The binder covered a patch on a HIT domain-containing protein from Actinomycetes, made up of a short helix, a loop, an exposed strand and a neighboring arginine-bearing loop. All structures and outcomes here came from computer prediction, and no binding was measured.

Target sequence: MKTCVFCAIVAGEAPALIVREWPDALAVRPRSGGVHPGHVFVLPRVHVEDASTDPDVTAAVMRRAAELMADHPAANIITSKGEAATQSVYHLHIHVVPREVGDGLPLPWTPQHAARAAAEKGEIQ

Starting binder, a 63-residue miniprotein: EYYYIFRTRRGRRQGRIYLRASSDRTLELFEELLYSDEFVEAYKKGDSESIRAMLEAVLERAR

A model of the two together, with the target as the first chain:
């Protein structure tokens, strides 16, 4: 039973806004519009569940993500494994998330850095 | 920015339809259309005429 939406996109069986394609991968616009107009994710055409499943596939997909990242003055590359990391589709995908000053998008260290910066300016103790 | 969708016939890829979203609003309208029941049905059937008409309607509303 094929229930992977990303596999369906690769096969042309489900619609998606495709930004770029390579022989081994696709770059796709997130269905919910993402967090930035330039937010895309890269997925391999082969089905692997996450970045740990087949490191050679991951390396190939990461190469493509790096190509897309190069178009932005600032960006994060993010991929997740497992429910605790918020993975909801178990087909490897690597997000390229453009960043701008003041965009309000947190990273794991954002609260700690904000607290340290406020302490250095004397705004909180 | 340019995006495309695969044009399909009965779930098989036949080519690409290139889309240009010149604004965030246009991009939002395309995203809304692509995942609507009407578009998905036309896409699965490979109904290229209906697909094109719906895409053109988005472009007209966005302008």
């Amino acid at each position: 039973m094929k229930t992977c939406v990303f596999c369906a996109i690769v096969a042309g069986e489900a619609p998606a806004l495709i930004v770029r394609e390579w022989p081994d991968a696709l770059a796709v616009r997130p269905r919910s519009g993402g967090v930035h107009p330039g937010h895309v994710f890269v997925l391999p055409r082969v089905h692997v569940e996450d970045a740990s499943t087949d490191p050679d596939v991951t390396a190939a997909v990461m190469r493509r993500a790096a190509e897309l990242m190069a178009d932005h003055p600032a960006a994060n590359i993010i991929t997740s494994k497992g429910e605790a990391a918020t993975q909801s589709v178990y087909h490897l995908h690597i997000h390229v998330v453009p960043r701008e000053v003041g965009d309000g998008l947190p990273l794991p260290w954002t609260p700690q850095h904000a607290a340290r910066a406020a302490a250095e300016k004397g705004e909180i103790q | 920015e340019y995006y495309y969708i695969f044009r399909t016939r009965r779930g098989r890829r036949q080519g690409r339809i290139y889309l240009r979203a010149s604004s965030d609003r246009t991009l939002e309208l395309f995203e809304e259309l692509l995942y609507s029941d009407e578009f998905v049905e036309a896409y699965k059937k490979g109904d290229s005429e209906s697909i094109r008409a719906m895409l053109e309607a988005v472009l007209e509303r966005a302008r």

Every change was made to the binder, and each candidate was built on and compared with the running best, initially the starting design.

## Candidate 1

Y4V with R7A was computed to be highly unfavorable. In the binder's first strand, Y4 had made a backbone hydrogen bond to target I18 and a further hydrogen bond to target E21, while R7 had no lasting contact. The candidate could not be placed reliably on the target. Valine suits a strand but lacks tyrosine's reach and hydroxyl, which may have mattered.

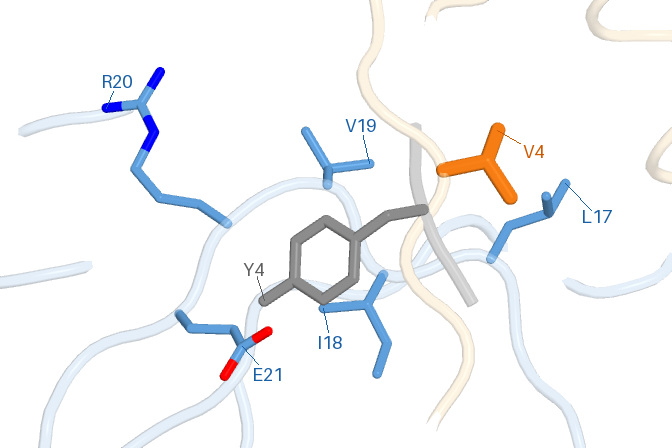
Y4V near target L17, I18, V19 and E21, with the old side chain gray, the new one orange and target residues blue. Throughout, dashed lines are the polar contacts of just the one model drawn; the discussion ignores those that don't recur across predictions.

## Candidate 2

With Y3F and Y4P, predicted binding was sharply reduced. Binder Y3 had rested against target L17 and V19, and the new binding mode was uncertain. Phenylalanine preserved the ring, whereas proline has no backbone NH and fits strands poorly, so disrupted pairing with target I18 was a plausible cause.

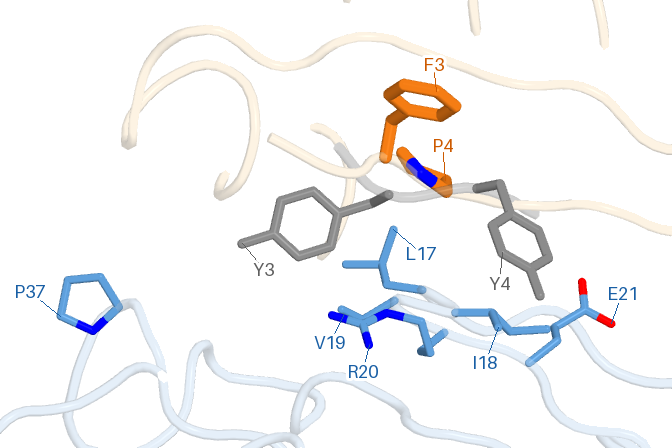
Y3F and Y4P beside target L17, I18, V19 and E21.

## Candidate 3

The predicted effect of Y2L and Y35W was negative. Binder Y2 had only grazed target V19, while Y35, in the first helix, had leaned against target R31. No dependable placement emerged, leaving it unclear whether the smaller leucine or the bulkier tryptophan was responsible.

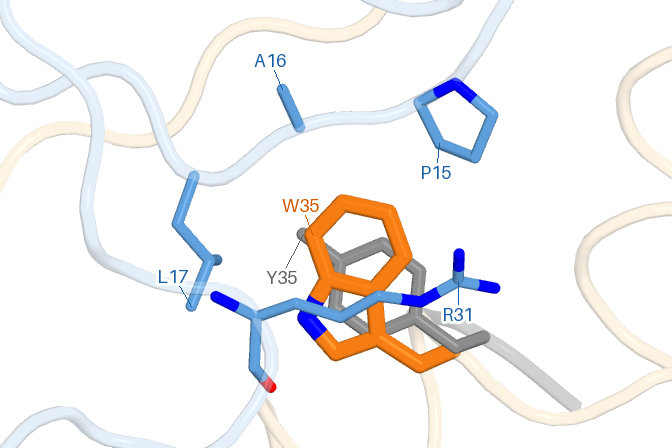
Y35W with target P15, A16, L17 and R31.

## Candidate 4

The candidate carrying D24V and E31F was expected to be a weaker binder. In the first helix, D24 had touched target P37, and E31 had lain against target L17 while forming a salt bridge with target R29. Both acids became hydrophobic, ruling out that bridge, but the new structure was too uncertain to show what replaced it.

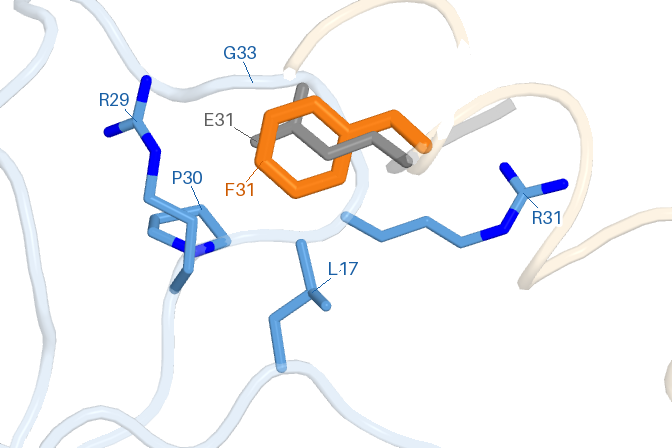
E31F with target L17, R29 and R31.

## Candidate 5

Y4N and T26V gave a candidate predicted to bind much worse, again without a trustworthy pose. Binder T26, in the first helix, had made no regular target contact. Asparagine at position 4 could still form hydrogen bonds, but it probably offered too little surface to cover target I18 and E21 as tyrosine had.

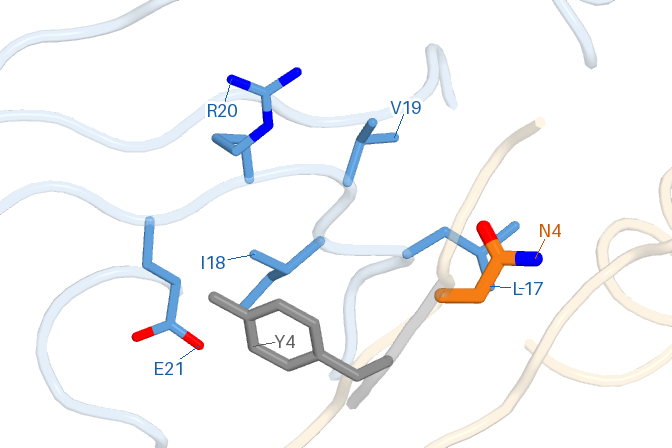
Y4N near target L17, I18, V19 and E21.

## Candidate 6

With F6L and Y43F, predicted binding was greatly improved. In the second helix, F43 retained contact with target G12, A14 and P15, giving up the tyrosine's hydrogen bond to the G12 backbone. In the first strand, F6 had sat against target G12, I18 and L26, whereas L6 only brushed target A16 and L17.

The pose also shifted. Binder Y4 lost its backbone bond to target I18, took over L17 and V19 from binder Y3, and reached target R29. This suggested that the strand had slid into a better-fitting register, although neither change was tested alone. Both were carried forward in the new running best.

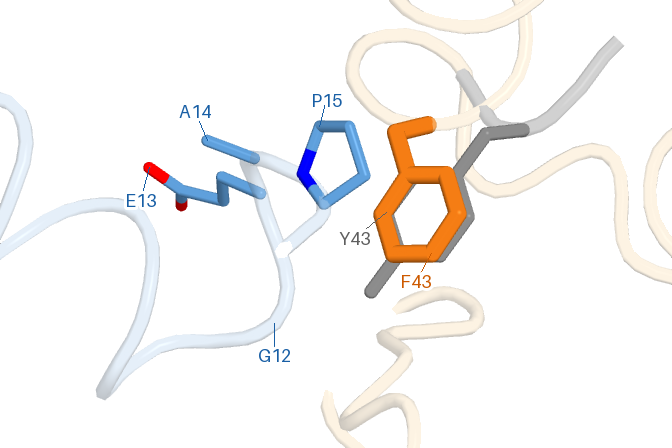
Y43F against target G12, E13, A14 and P15.

## Candidate 7

E31T and M54L left predicted binding essentially unchanged. The shorter, neutral T31 lost the salt bridge to target R29 and only skimmed target L17, R29 and R31. Position 54, in the binder's third helix, stayed out of the interface. The bridge therefore seemed dispensable in this setting, but neither change was kept.

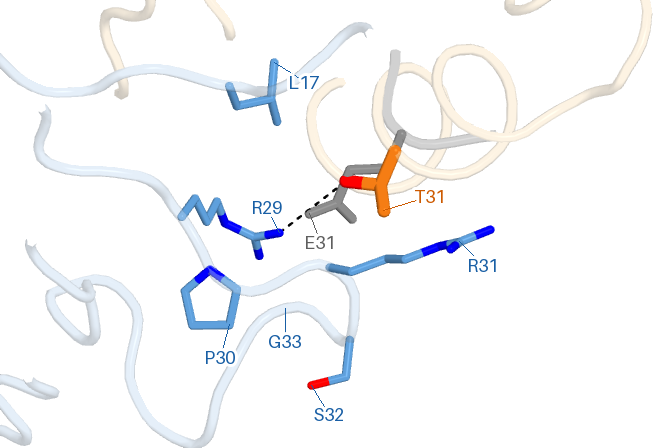
E31T near target L17, R29 and R31.

## Candidate 8

The predicted effect of R9Y and F43W was strongly negative. Binder R9, in the first strand, had formed a backbone hydrogen bond with target G12 and a salt bridge with target E13. Y9 made neither, simply resting on target A11 and G12. W43 stayed on target A14 and P15 and donated a hydrogen bond to the G12 backbone, but binder Y4, I5 and R7 all lost contacts. Either bulky ring might have unsettled the strand.

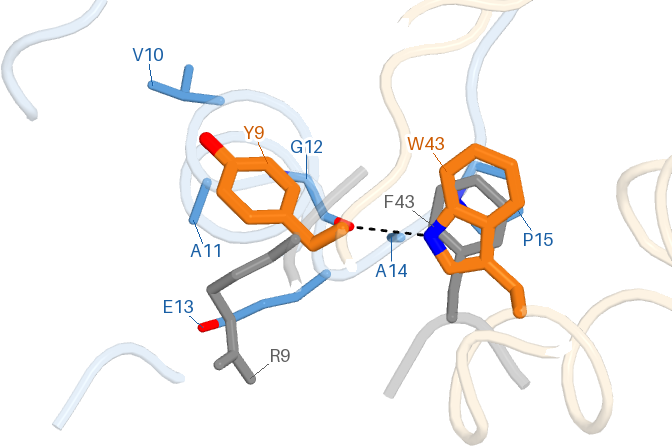
R9Y and F43W along the target stretch from V10 to P15.

## Candidate 9

R7Q with L19T was computed to be very unfavorable. In the running best, binder R7 lay across target I18 and L26, hydrogen-bonded to the target V10 backbone and formed a salt bridge with target E21, despite the like charge of target R45 nearby. Binder L19, in the second strand, had only slight contact with target L17. The new pose was unreliable, but losing arginine's length and charge was a likely contributor.

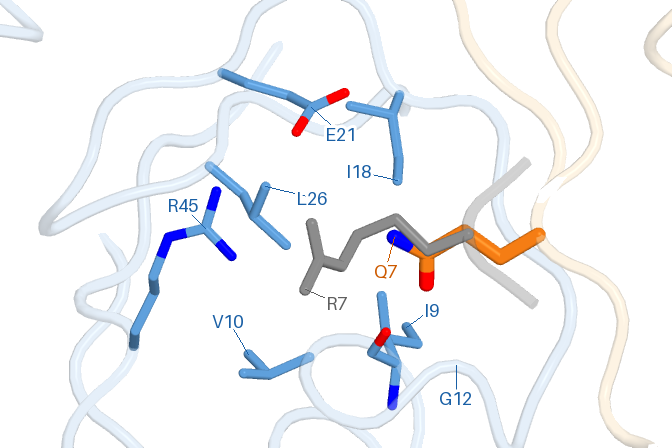
R7Q among target V10, I18, E21, L26 and R45.

## Candidate 10

L34I and E41A produced a design predicted to bind better. In the first helix, I34 kept leucine's contacts with target A16 and L17 but let go of P15, and binder E31 gained contact with L17. Position 41, in the second helix, had no persistent target contact either way. The branched isoleucine may have fitted this hydrophobic spot more snugly, or alanine may have steadied its helix; the contacts did not settle it. Both changes joined the running best.

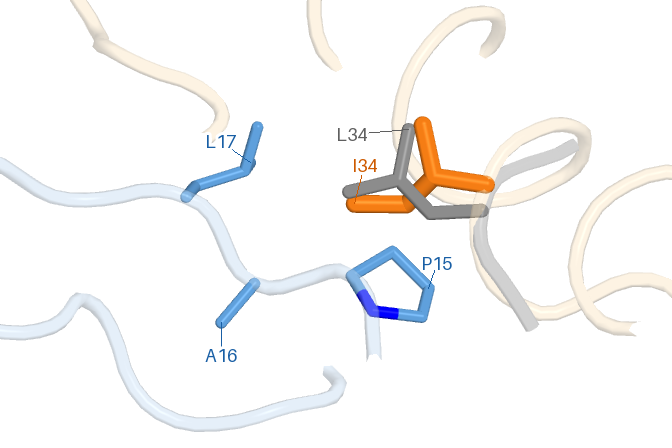
L34I beside target P15, A16 and L17.

## Candidate 11

Predicted binding was greatly reduced by R16Q and Y35F. Binder R16, in the second strand, had formed a salt bridge with target E21, whereas Q16 drew away from the target. F35 still met target R31. Binder R7 also lost its hold on target V10, I18 and L26, hinting that the two arginines supported each other's placement, though the missing tyrosine hydroxyl could have contributed.

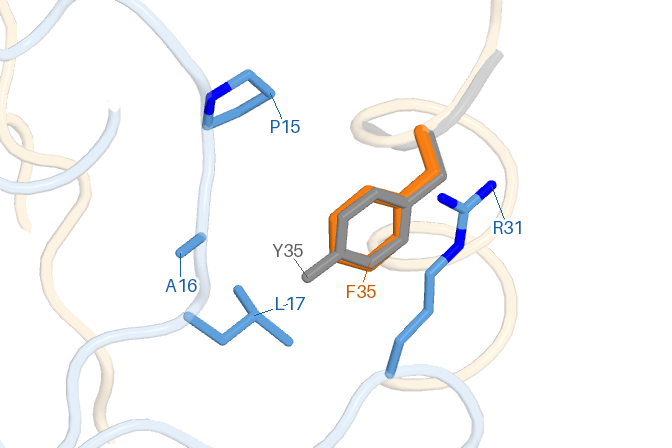
Y35F with target P15, A16, L17 and R31.

## Candidate 12

The Y4V and T8Y candidate was expected to be a far weaker binder. Binder Y4 had spanned target L17, V19 and R29, but valine reached only L17. Y8, like the threonine before it, scarcely met target G12. Binder I5 and R7 lost contact with target I18 and L26 respectively, as though the strand had loosened.

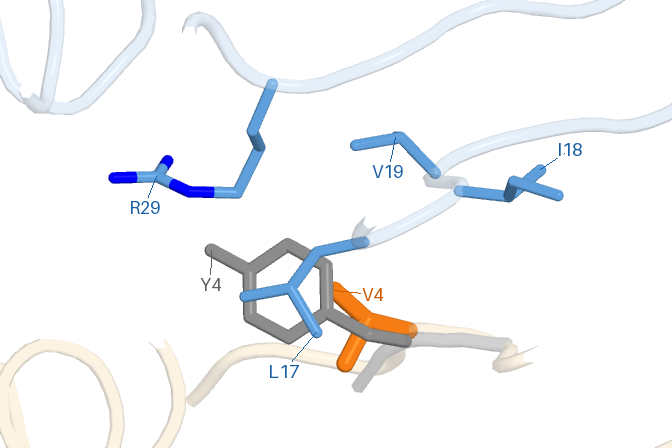
Y4V with target L17, I18, V19 and R29.

## Candidate 13

Y3F together with F43Y was computed to be highly unfavorable. Binder position 3 remained marginal, next to target I18. The restored hydroxyl of Y43 bonded to the backbone of target G12 and A14, but binder R9 lost its backbone bond to G12, R7 left target L26, and F39 left target P15. As with tryptophan, a hydrogen-bond donor at position 43 may have competed with the strand for the target loop.

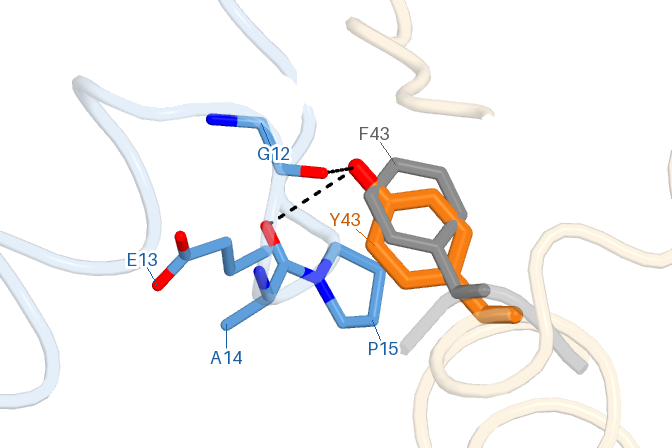
F43Y against target G12, E13, A14 and P15.

## Candidate 14

For Y4V with E31T, the predicted effect was large and negative. V4 again held only target L17, and binder I5 slipped off target I18 and E21. T31 exchanged the salt bridge to target R29 for a hydrogen bond and touched target R31. Since E31T had been tolerated in candidate 7, Y4V was the likelier cause.

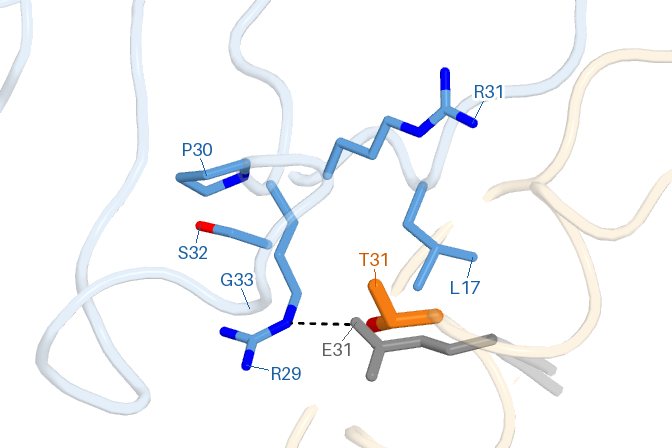
E31T beside target L17, R29 and R31.

## Candidate 15

Combining Y4V with V40L gave a design predicted to bind far worse. In the second helix, L40 touched target P15 just as valine had. V4 merely grazed target L17 and I18, and binder I5 and R7 again lost their contacts with target I18 and L26, pointing to trouble along the strand.

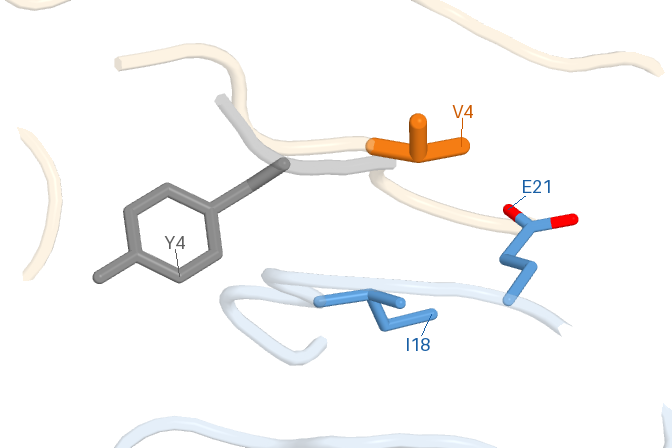
Y4V near target I18 and E21, with the old binder laid onto the new pose.

## Candidate 16

With Y4V and Q14L, predicted binding was sharply reduced. L14, in the second strand, gained a contact with target A11 that glutamine had lacked, while V4 lost target V19 and R29. The recurring result with different partner changes suggested that position 4 needed tyrosine's broad surface.

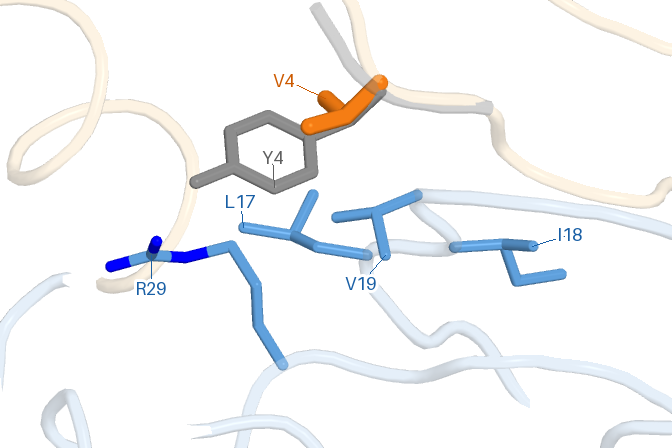
Y4V alongside target L17, I18, V19 and R29.

## Candidate 17

L27P and K44L were computed to be strongly unfavorable. Binder L27 had rested against target R29, and K44, in the second helix, had been at the fringe of target E13. The candidate's position on the target was uncertain. Proline may have distorted the first helix, while leucine removed a positive charge near an acidic residue.

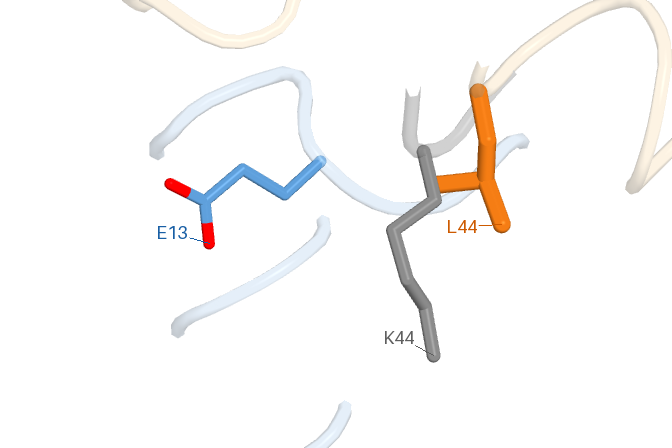
K44L near target E13.

## Candidate 18

The candidate with Y18D and E31S was expected to be a much weaker binder. S31 gave up target L17 and the R29 salt bridge for a hydrogen bond to the target R31 backbone, and binder Y4 lost target V19 and R29. Position 18 made no lasting target contact, but aspartate is a poor strand former and may have weakened the binder's own sheet.

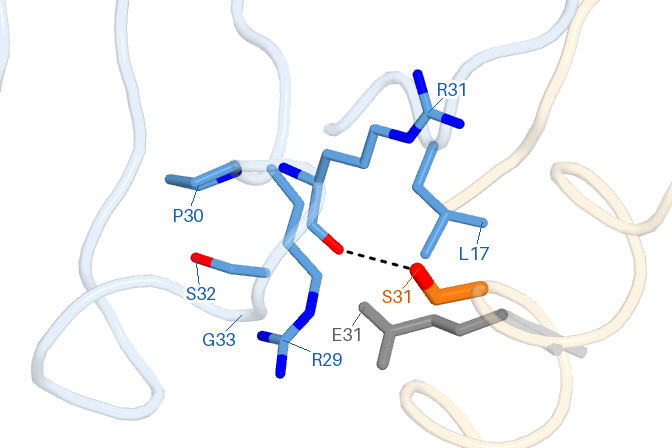
E31S near target L17, R29 and R31.

## What the predictions favored

The overall best was candidate 10, which carried F6L, L34I, E41A and Y43F. It was predicted to bind far better than the starting design, with a confidently modelled interface.

Final binder: EYYYILRTRRGRRQGRIYLRASSDRTLELFEELIYSDEFVAAFKKGDSESIRAMLEAVLERAR

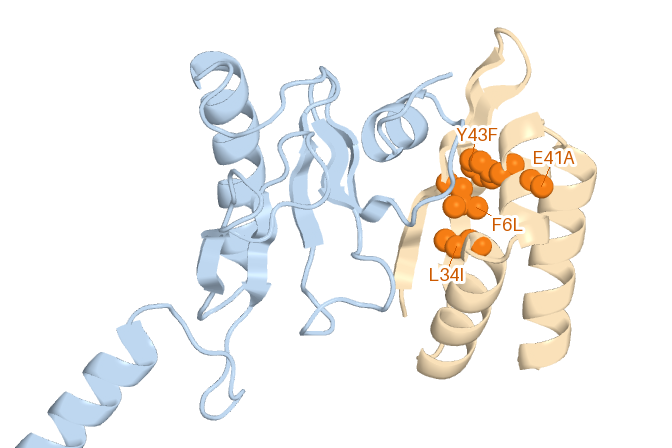
The final complex, with the target pale blue, the binder pale orange and side chains that differ from the start as orange spheres.

The predictions favored a binder strand laid along the target's exposed strand, with I5 pairing through its backbone with target I18 and a broad tyrosine at position 4 covering target L17, V19 and R29. Long, positive side chains suited positions 7 and 16, facing target E21, while R9 made backbone bonds to target A11 and G12.

On the helices, the favored side chains were hydrophobic: I34 against target A16 and L17, F39 and V40 against target P15, and phenylalanine at position 43 over the target's G12 to P15 loop. Binder L27 and Y35 met target R29 and R31 respectively, and the salt bridge from binder E31 appeared less essential.

Because changes came in pairs, the warnings remained inferences. The predictions argued against small residues at position 4, neutral replacements for the interface arginines, tyrosine or tryptophan at position 43, and proline in the contacting strand or helix.